Sequence changes in a nanobody directed at a Morganella CbtA family toxin

The target is a toxin-antitoxin system toxin of the CbtA family from Morganella, or possibly one domain of it.

Target sequence: MNNTAVPASPAAVWQTQLTYLLQQHYGLTLNDTEFSDERVIEACLSRGMSLCEALNAFAEKYALVRTDRRNNGITEPSHSITATDILRARKATGLTVHRRTHTTSRYTSV

Starting nanobody, numbered sequentially along the chain: DVQLVESGGGLVQPGGSLRLSCAASESIFGRNAMAWYRQGPGEQRELVAVIFVLGRANYADSVKGRFTISRDNAKNMVYLLMSNLRPEDTAVYYCNRGGREPWGQGTQVTVSS

Predicted complex (target, then binder):
Amino acid sequence: MNNTAVPASPAAVWQTQLTYLLQQHYGLTLNDTEFSDERVIEACLSRGMSLCEALNAFAEKYALVRTDRRNNGITEPSHSITATDILRARKATGLTVHRRTHTTSRYTSV
Amino acid sequence: DVQLVESGGGLVQPGGSLRLSCAASESIFGRNAMAWYRQGPGEQRELVAVIFVLGRANYADSVKGRFTISRDNAKNMVYLLMSNLRPEDTAVYYCNRGGREPWGQGTQVTVSS
């Protein structure tokens, strides 16, 4: 489908990616978090926080344990979101900052 | 101003049960995860359990299987049902919004034979 004239807002892009990351790695929904409120995300963006930084601060605050680390059998020292997790989320949601393959991304910054 | 009021603590024998209650103002409780913390003598406050807005819970390893956190969004209440209590559970218990001010007075739980 052709790109429309109205790109997704930065907060909407964050919410799509956070929804994936929370579900895949922590078994939570966006509504389980303060990020369901776009104003919270806008505050994070105005401070220059990356999505990764914001989610990891949330995970540390509540001592979240990853649900996808079962193979270790022992609690990992870190349950943080990694760069690999971010790349996987971007691929799964189709939202990247600098997509140059064959279609224009609906969101080109952040 | 916002308020947090913990209640339900007391003296109980090992193996016993207690149910803690927390009344929170709407501004604290709202769309926030709520948690129970505890602090023993000379110790730092530690997270015991958290309950997220839609009711999912997470627990410290030391209390898994013995404690249950719950929330009543209509009443702005958080509860901690403690079962099979042990002397090491002795502490002042605090309900809180993710480690942020304000803190309540807490409620003392003492497990002693």
């Amino acid at each position: 489908m052709n790109n429309t004239a109205v790109p997704a807002s930065p907060a909407a892009v964050w919410q799509t990616q956070l929804t994936y990351l929370l579900q895949q790695h922590y078994g939570l929904t966006l509504n389980d978090t303060e990020f369901s409120d776009e104003r919270v995300i806008e505050a994070c963006l105005s401070r220059g926080m990356s999505l990764c930084e914001a989610l990891n601060a949330f995970a540390e605050k509540y001592a979240l344990v990853r649900t996808d680390r079962r193979n270790n059998g022992i609690t990992e020292p870190s349950h943080s979101i990694t760069a690999t997790d971010i790349l996987r989320a971007r691929k799964a949601t189709g939202l990247t900052v600098h997509r140059r393959t064959h279609t224009t991304s609906r969101y080109t910054s952040v | 101003d916002v308020q947090l009021v913990e209640s339900g603590g007391g003296l109980v024998q090992p193996g016993g049960s207690l149910r803690l209650s927390c009344a929170a103002s709407e501004s604290i409780f709202g769309r926030n995860a709520m948690a129970w913390y505890r602090q023993g003598p000379g110790e730092q406050r530690e997270l015991v359990a958290v309950i997220f807005v839609l009711g999912r819970a997470n627990y410290a390893d030391s209390v898994k299987g013995r404690f249950t956190i719950s929330r009543d969004n209509a009443k702005n209440m958080v509860y901690l049902l403690m079962s099979n209590l042990r002397p090491e559970d002795t502490a002042v218990y605090y309900c809180n919004r993710g480690g942020r001010e304000p803190w309540g007075q807490g409620t003392q739980v003492t497990v002693s034979s």

Every structure described here, and every gain, loss or lack of change in binding, is a computational estimate rather than a measurement.

1. The predicted effect of L54I, G55R and R100G on binding is negative. In the parent, here the starting design, Leu54 of CDR2 hydrogen-bonds through its backbone to target Asp32, while the binder's Gly55 and Arg100 make no persistent contact. The variant cannot be placed reliably on the target, and the loss cannot be assigned to one change.

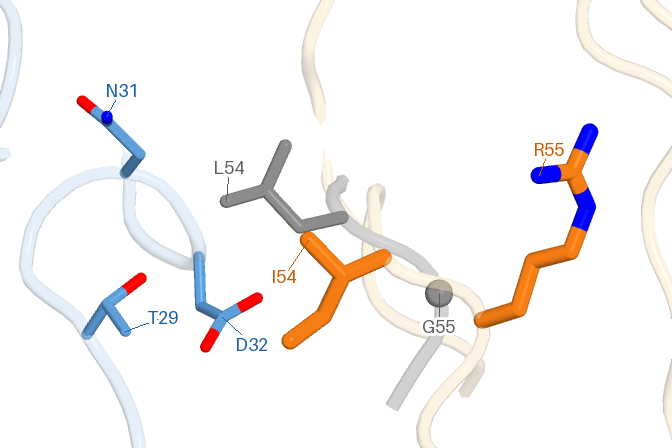
L54I and G55R near target Thr29, Asn31 and Asp32, with old side chains in gray, new ones in orange and target residues in blue. Only one of the repeated predictions is pictured each time, with dashes for its possible hydrogen bonds; some don't hold up in repeat predictions, and the text doesn't count them.

2. The computed effect of R31L and R56I on binding is detrimental. Arg31 of CDR1 hydrogen-bonds to target Ser36, and Arg56 of CDR2 grazes target Tyr26, Gly27 and Leu28. Both become hydrophobic side chains incapable of hydrogen bonding, and no well-defined complex results.

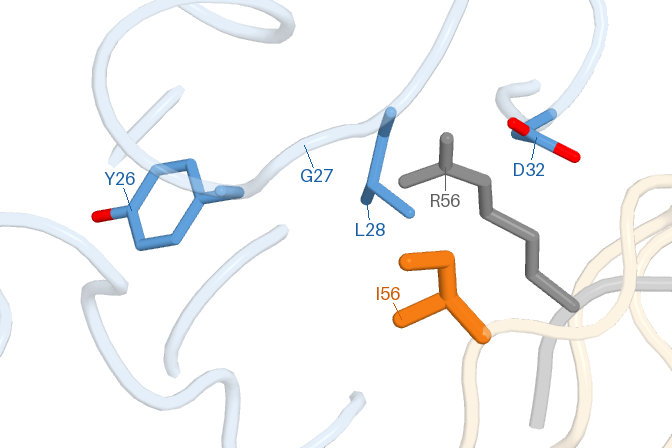
R56I beside target Tyr26, Gly27, Leu28 and Asp32.

3. Together, G30S, G98Q and R100W are expected to weaken binding. Of the three original residues, only Gly98 of CDR3 reaches the target, lightly touching its Lys61 and Tyr62. Glutamine may be too long or polar for that space, but the variant's orientation is too uncertain to tell.

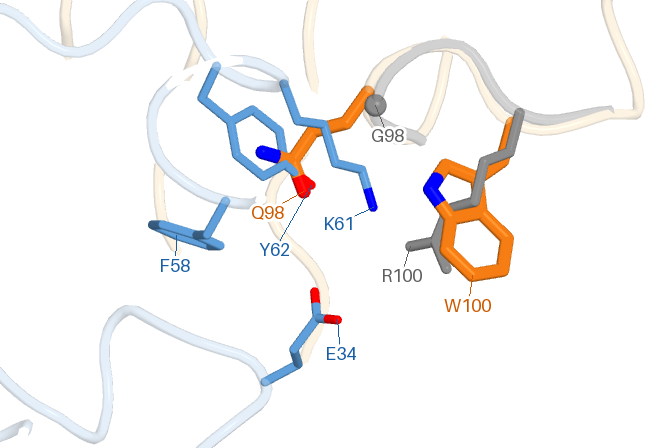
G98Q and R100W overlaid on the parent's pose, with target Glu34, Phe58, Lys61 and Tyr62.

4. The modelled effect of R31E and G98A on binding is neutral, and the parent is retained. The binder's Glu31 gives up the hydrogen bond to target Ser36 and only brushes target Asn31. Ala98, however, packs against target Tyr62 and bonds to it through the backbone. A loss in CDR1 may therefore offset a gain in CDR3.

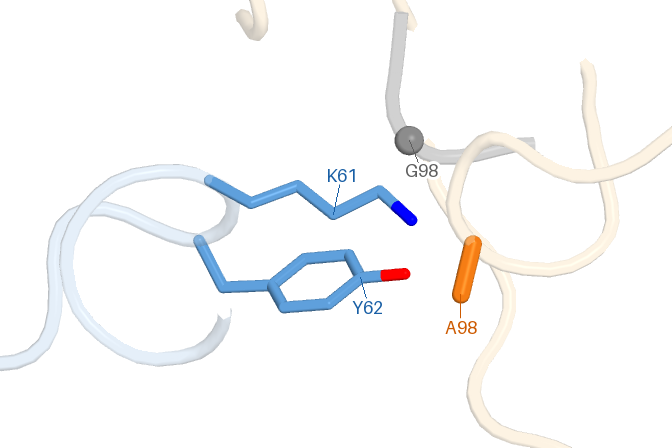
G98A beside target Lys61 and Tyr62.

5. The predicted effect of F52M and G98T on binding is unfavorable. Phe52 of CDR2 has the broadest contacts in the parent, lying against target Leu28, Asp32, Phe58, Tyr62 and Leu64. Flexible methionine may fill this largely hydrophobic patch less well than a flat ring, although threonine at binder position 98 could also contribute. No dependable pose emerges.

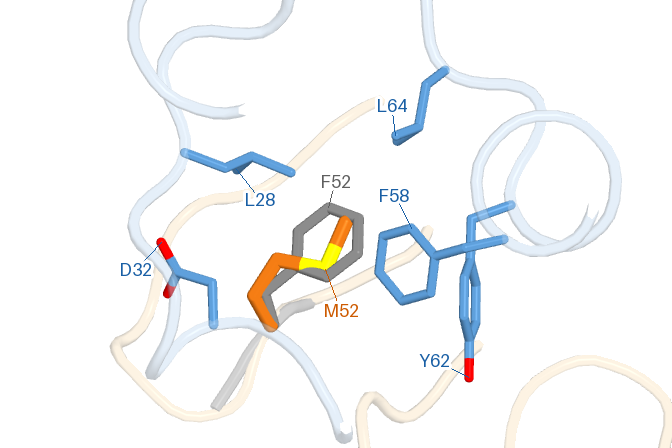
F52M overlaid on the parent's pose, with target Leu28, Asp32, Phe58, Tyr62 and Leu64.

6. L54Y with G98A is expected to reduce binding. The binder's Leu54 bonds through its backbone to target Asp32, but with tyrosine there and alanine at 98 the complex is poorly defined. Since Ala98 was accommodated in trial 4, the tyrosine is the likelier cause, though the two trials also differ at binder position 31.

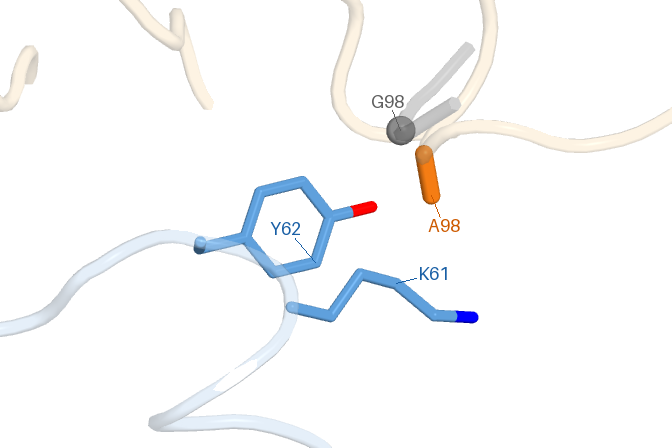
G98A with target Lys61 and Tyr62.

7. The computed effect of F52I and V53Y on binding is negative. Branched isoleucine replaces the ring on the target's hydrophobic patch, while bulky tyrosine replaces a valine resting against target Asp32. Either could spoil the fit of CDR2, and the variant finds no settled position.

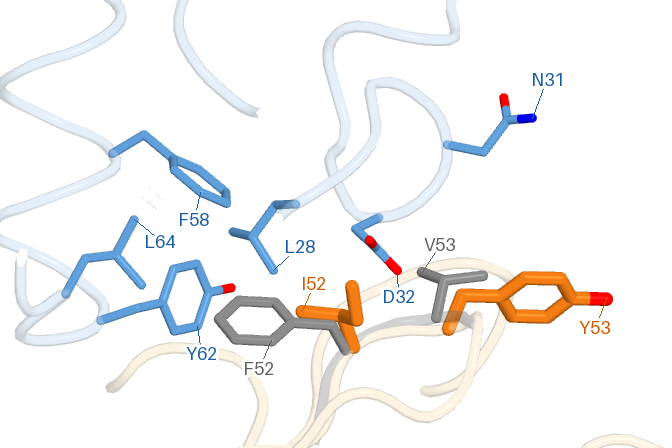
F52I and V53Y overlaid on the parent's pose, with target Leu28, Asn31, Asp32, Phe58, Tyr62 and Leu64.

8. The modelled effect of F52P and G55N on binding is detrimental. Proline offers far less surface than the binder's Phe52 and constrains the backbone, while Gly55, which has no steady contact, may lend CDR2 useful flexibility. Without a credible pose, these explanations cannot be separated.

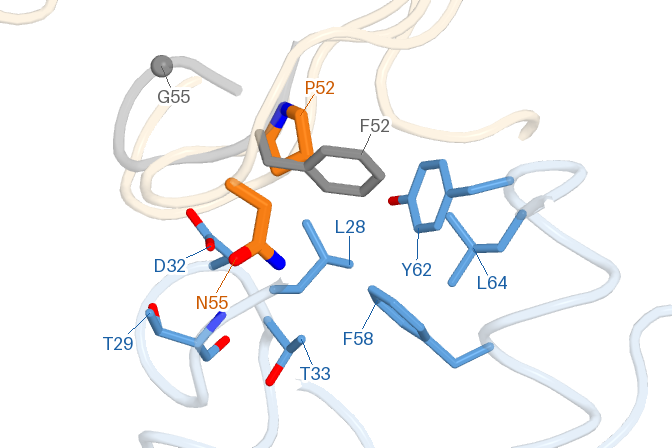
F52P and G55N overlaid on the parent's pose, with target Leu28, Asp32, Phe58, Tyr62 and Leu64.

9. R31Y, F52L and L54F are together expected to weaken binding. They alter three contacting residues: Arg31, bonded to target Ser36; Phe52, on the hydrophobic patch; and Leu54, bonded to target Asp32. The placement again becomes unreliable. Leucine preserves hydrophobicity at 52, so shape may matter too, but the accompanying changes leave this open.

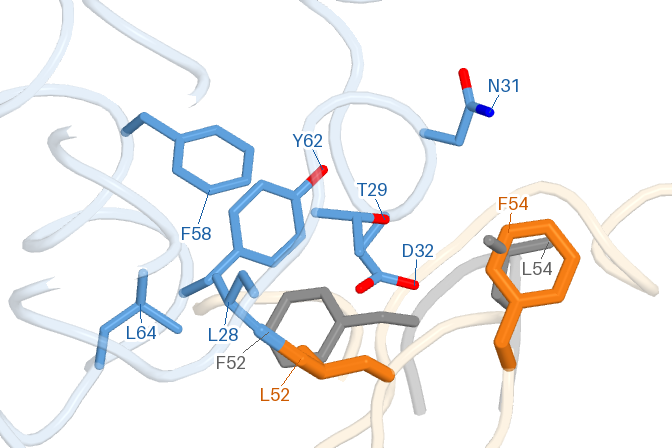
F52L and L54F near target Leu28, Asn31, Asp32, Phe58, Tyr62 and Leu64.

10. The predicted effect of A33L and V53R on binding is neutral, so neither is carried forward. In CDR1, Leu33 keeps alanine's contact with target Tyr62 and extends to target Phe58. In CDR2, Arg53 loses valine's packing and merely skims target Asn31 and Asp32, forming no salt bridge despite its charge. The two effects may cancel.

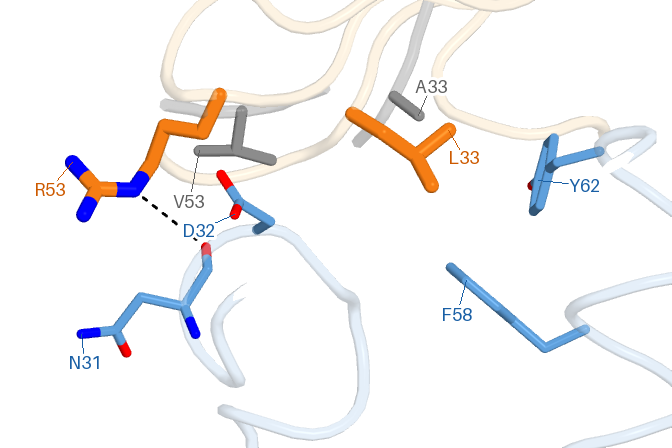
V53R and A33L with target Asn31, Asp32, Phe58 and Tyr62.

11. The computed effect of A33R and F52G on binding is unfavorable. A long, charged side chain replaces the binder's alanine against target Tyr62, and glycine removes the side chain covering the hydrophobic patch. Both plausibly disrupt nonpolar packing, and the binder has no clear orientation.

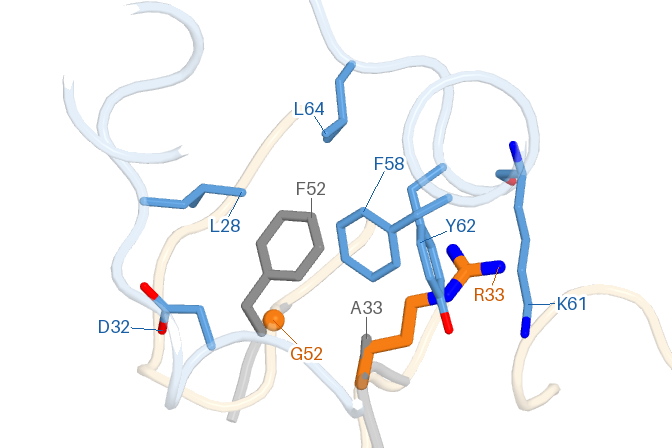
F52G and A33R overlaid on the parent's pose, with target Leu28, Asp32, Phe58, Tyr62 and Leu64.

12. R31Y and G98V are expected to improve binding greatly, and this variant becomes the parent. The binder's Val98 packs against target Phe58 and Tyr62, where glycine offered almost nothing. Its Tyr31 loses the bond to target Ser36 and only grazes target Asn31. The pose also shifts: the binder's Phe52 leaves target Tyr62, framework Tyr37 hydrogen-bonds to that residue, Ala33 packs against target Asp32, and Arg100 takes over the bond to Ser36. A compact hydrophobic group meeting two aromatic rings is a plausible source of the gain, although valine is not tested alone.

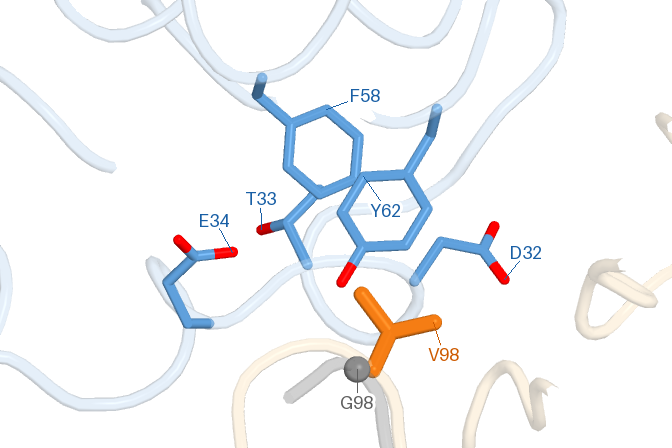
G98V with target Asp32, Thr33, Glu34, Phe58 and Tyr62, the old binder overlaid on the new pose.

13. The modelled effect of F52G and G99R on binding is strongly negative. The parent's Phe52 still covers target Leu28, Asp32 and Leu64, while Gly99 of CDR3 lies at the edge of contact with target Glu34 and Tyr62. The variant has no trustworthy pose. Losing the ring probably contributes, and arginine may crowd the site despite the nearby acidic residue.

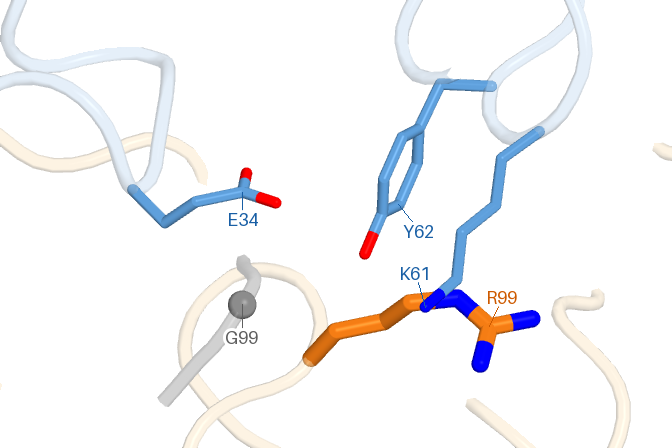
G99R overlaid on the parent's pose, with target Glu34, Lys61 and Tyr62.

14. The predicted effect of A33G, V53H and G99S on binding is favorable, and all three pass into the new parent. The binder's Ser99 packs against target Glu34 and hydrogen-bonds to target Lys61 and Tyr62, suggesting that a small hydroxyl side chain suits this polar spot. Gly33 exchanges packing on target Asp32 for a bond between its backbone and that of target Asn31. His53 keeps the backbone bond to Asp32 but loses valine's packing. In CDR3, Val98 gains contact with target Thr33, and Arg100 with Glu34. The credit cannot be divided among the three changes.

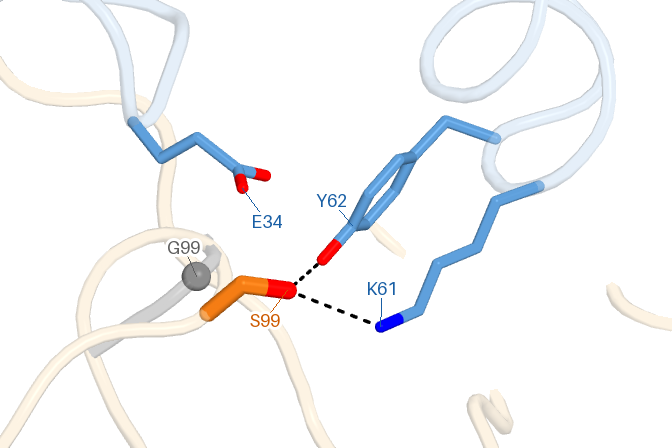
G99S beside target Glu34, Lys61 and Tyr62.

15. Y31F, N32Q and G33Q are expected to weaken binding substantially. The binder's Tyr31 and Asn32 make only glancing contact with target Asn31 and Asp32, but its Gly33 is close enough for a bond between backbones. Glutamine at 33 may obstruct that approach, though the variant is placed too uncertainly to confirm it.

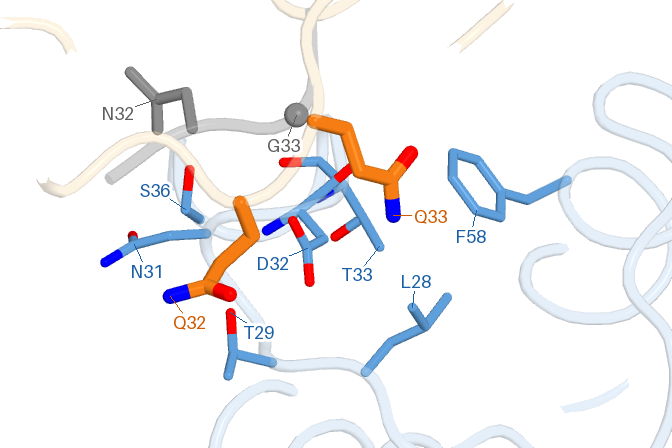
G33Q and N32Q overlaid on the parent's pose, with target Asn31, Asp32, Thr33, Ser36 and Phe58.

16. The computed effect of N32Y, R56Y and R100N on binding is strongly negative. The parent's Arg56 hydrogen-bonds to the backbone of target Tyr26, whereas tyrosine only brushes target Ala63, Leu64 and Val65. Arg100 bonds to the target's Thr33 backbone and Ser36 and packs against Glu34; the shorter asparagine keeps none of these contacts. The binder gains packing of Tyr32 on target Asn31 and of His53 on target Asp32, but this apparently cannot replace two long hydrogen-bond donors.

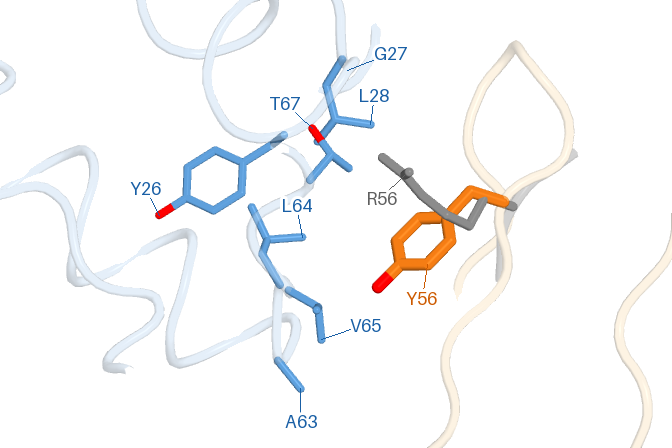
R56Y with target Tyr26, Gly27, Leu28, Ala63, Leu64 and Val65.

17. The modelled effect of R56T and V98I on binding is markedly detrimental. The binder's Thr56 makes no lasting contact, probably being too short to reach the backbone of target Tyr26. Ile98 still packs against target Phe58 and Tyr62 but no longer against Thr33. Its neighbors also lose hydrogen bonds, Ser99 to target Lys61 and Arg100 to target Ser36. The extra carbon may displace CDR3, but its cost cannot be separated from that of removing Arg56.

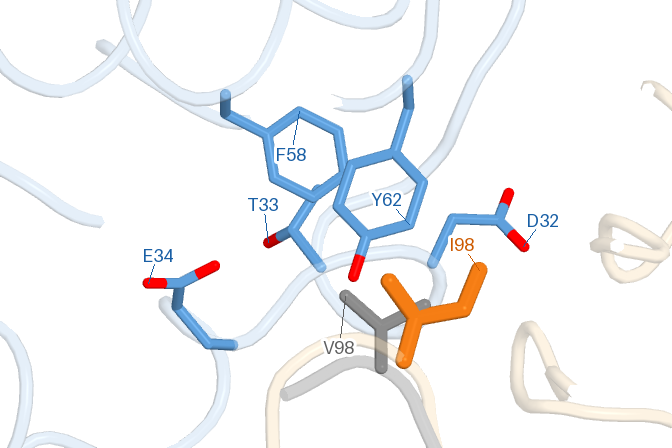
V98I with target Asp32, Thr33, Glu34, Phe58 and Tyr62.

18. H53S and N58R are expected to improve binding, and both are kept. The binder's Ser53 preserves the backbone bond to target Asp32 and adds a side-chain bond, as suits a hydroxyl beside a carboxylate. Arg58 of CDR2 retains asparagine's packing and backbone-directed bond at target Ala63, but not its bond to the backbone of target Tyr62. Val98 moves its contact from target Thr33 to Asp32, while Gly33 and Ser99 lose their bonds to target Asn31 and Lys61, respectively. The serine's new bond may help, but these mixed exchanges do not fully explain the gain.

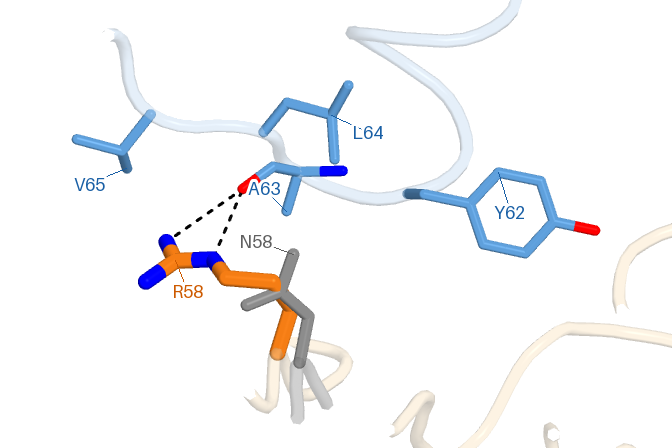
N58R beside target Tyr62, Ala63, Leu64 and Val65.

The design from trial 18 is the best overall. It carries R31Y, A33G, V53S, N58R, G98V and G99S, has a confidently modelled interface, and is predicted to bind far better than the starting nanobody.

Final sequence: DVQLVESGGGLVQPGGSLRLSCAASESIFGYNGMAWYRQGPGEQRELVAVIFSLGRARYADSVKGRFTISRDNAKNMVYLLMSNLRPEDTAVYYCNRVSREPWGQGTQVTVSS

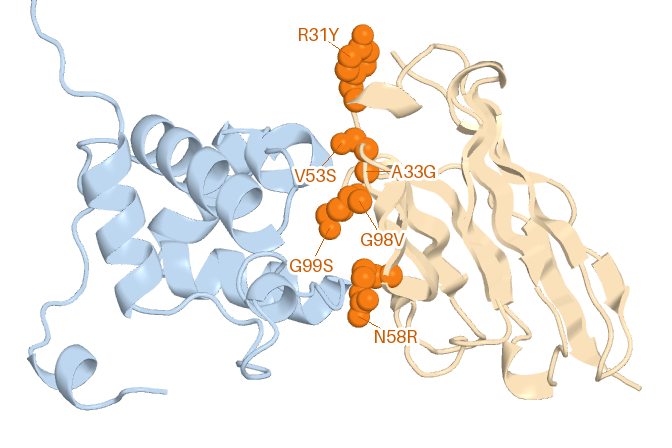
The final complex, with the target in pale blue, the binder in pale orange and side chains that differ from the start as orange spheres.

The predictions favor a binder that covers the target's hydrophobic surface and hydrogen-bonds around its edge. An aromatic ring at binder position 52 lies against target Leu28, Asp32 and Leu64, and compact valine at 98 meets target Asp32, Phe58 and Tyr62. Target Tyr62 is further enclosed by the binder's Leu47 and Val50 and hydrogen-bonded by its Tyr37.

Small residues are favored where the chains approach closely: glycine at 33 and serine at 53 for target Asp32, and serine at 99 for target Glu34 and Tyr62. Long donors serve the periphery, with Arg56 reaching the target's Tyr26 backbone, Arg58 its Ala63 backbone, and Arg100 its Thr33 backbone and Ser36.

The predictions argue against replacing the binder's Phe52, Leu54, Arg56 or Arg100, against long polar side chains at 33 and 99, and against residues larger than valine at 98. Because every trial combines changes, these preferences remain inferences about individual positions.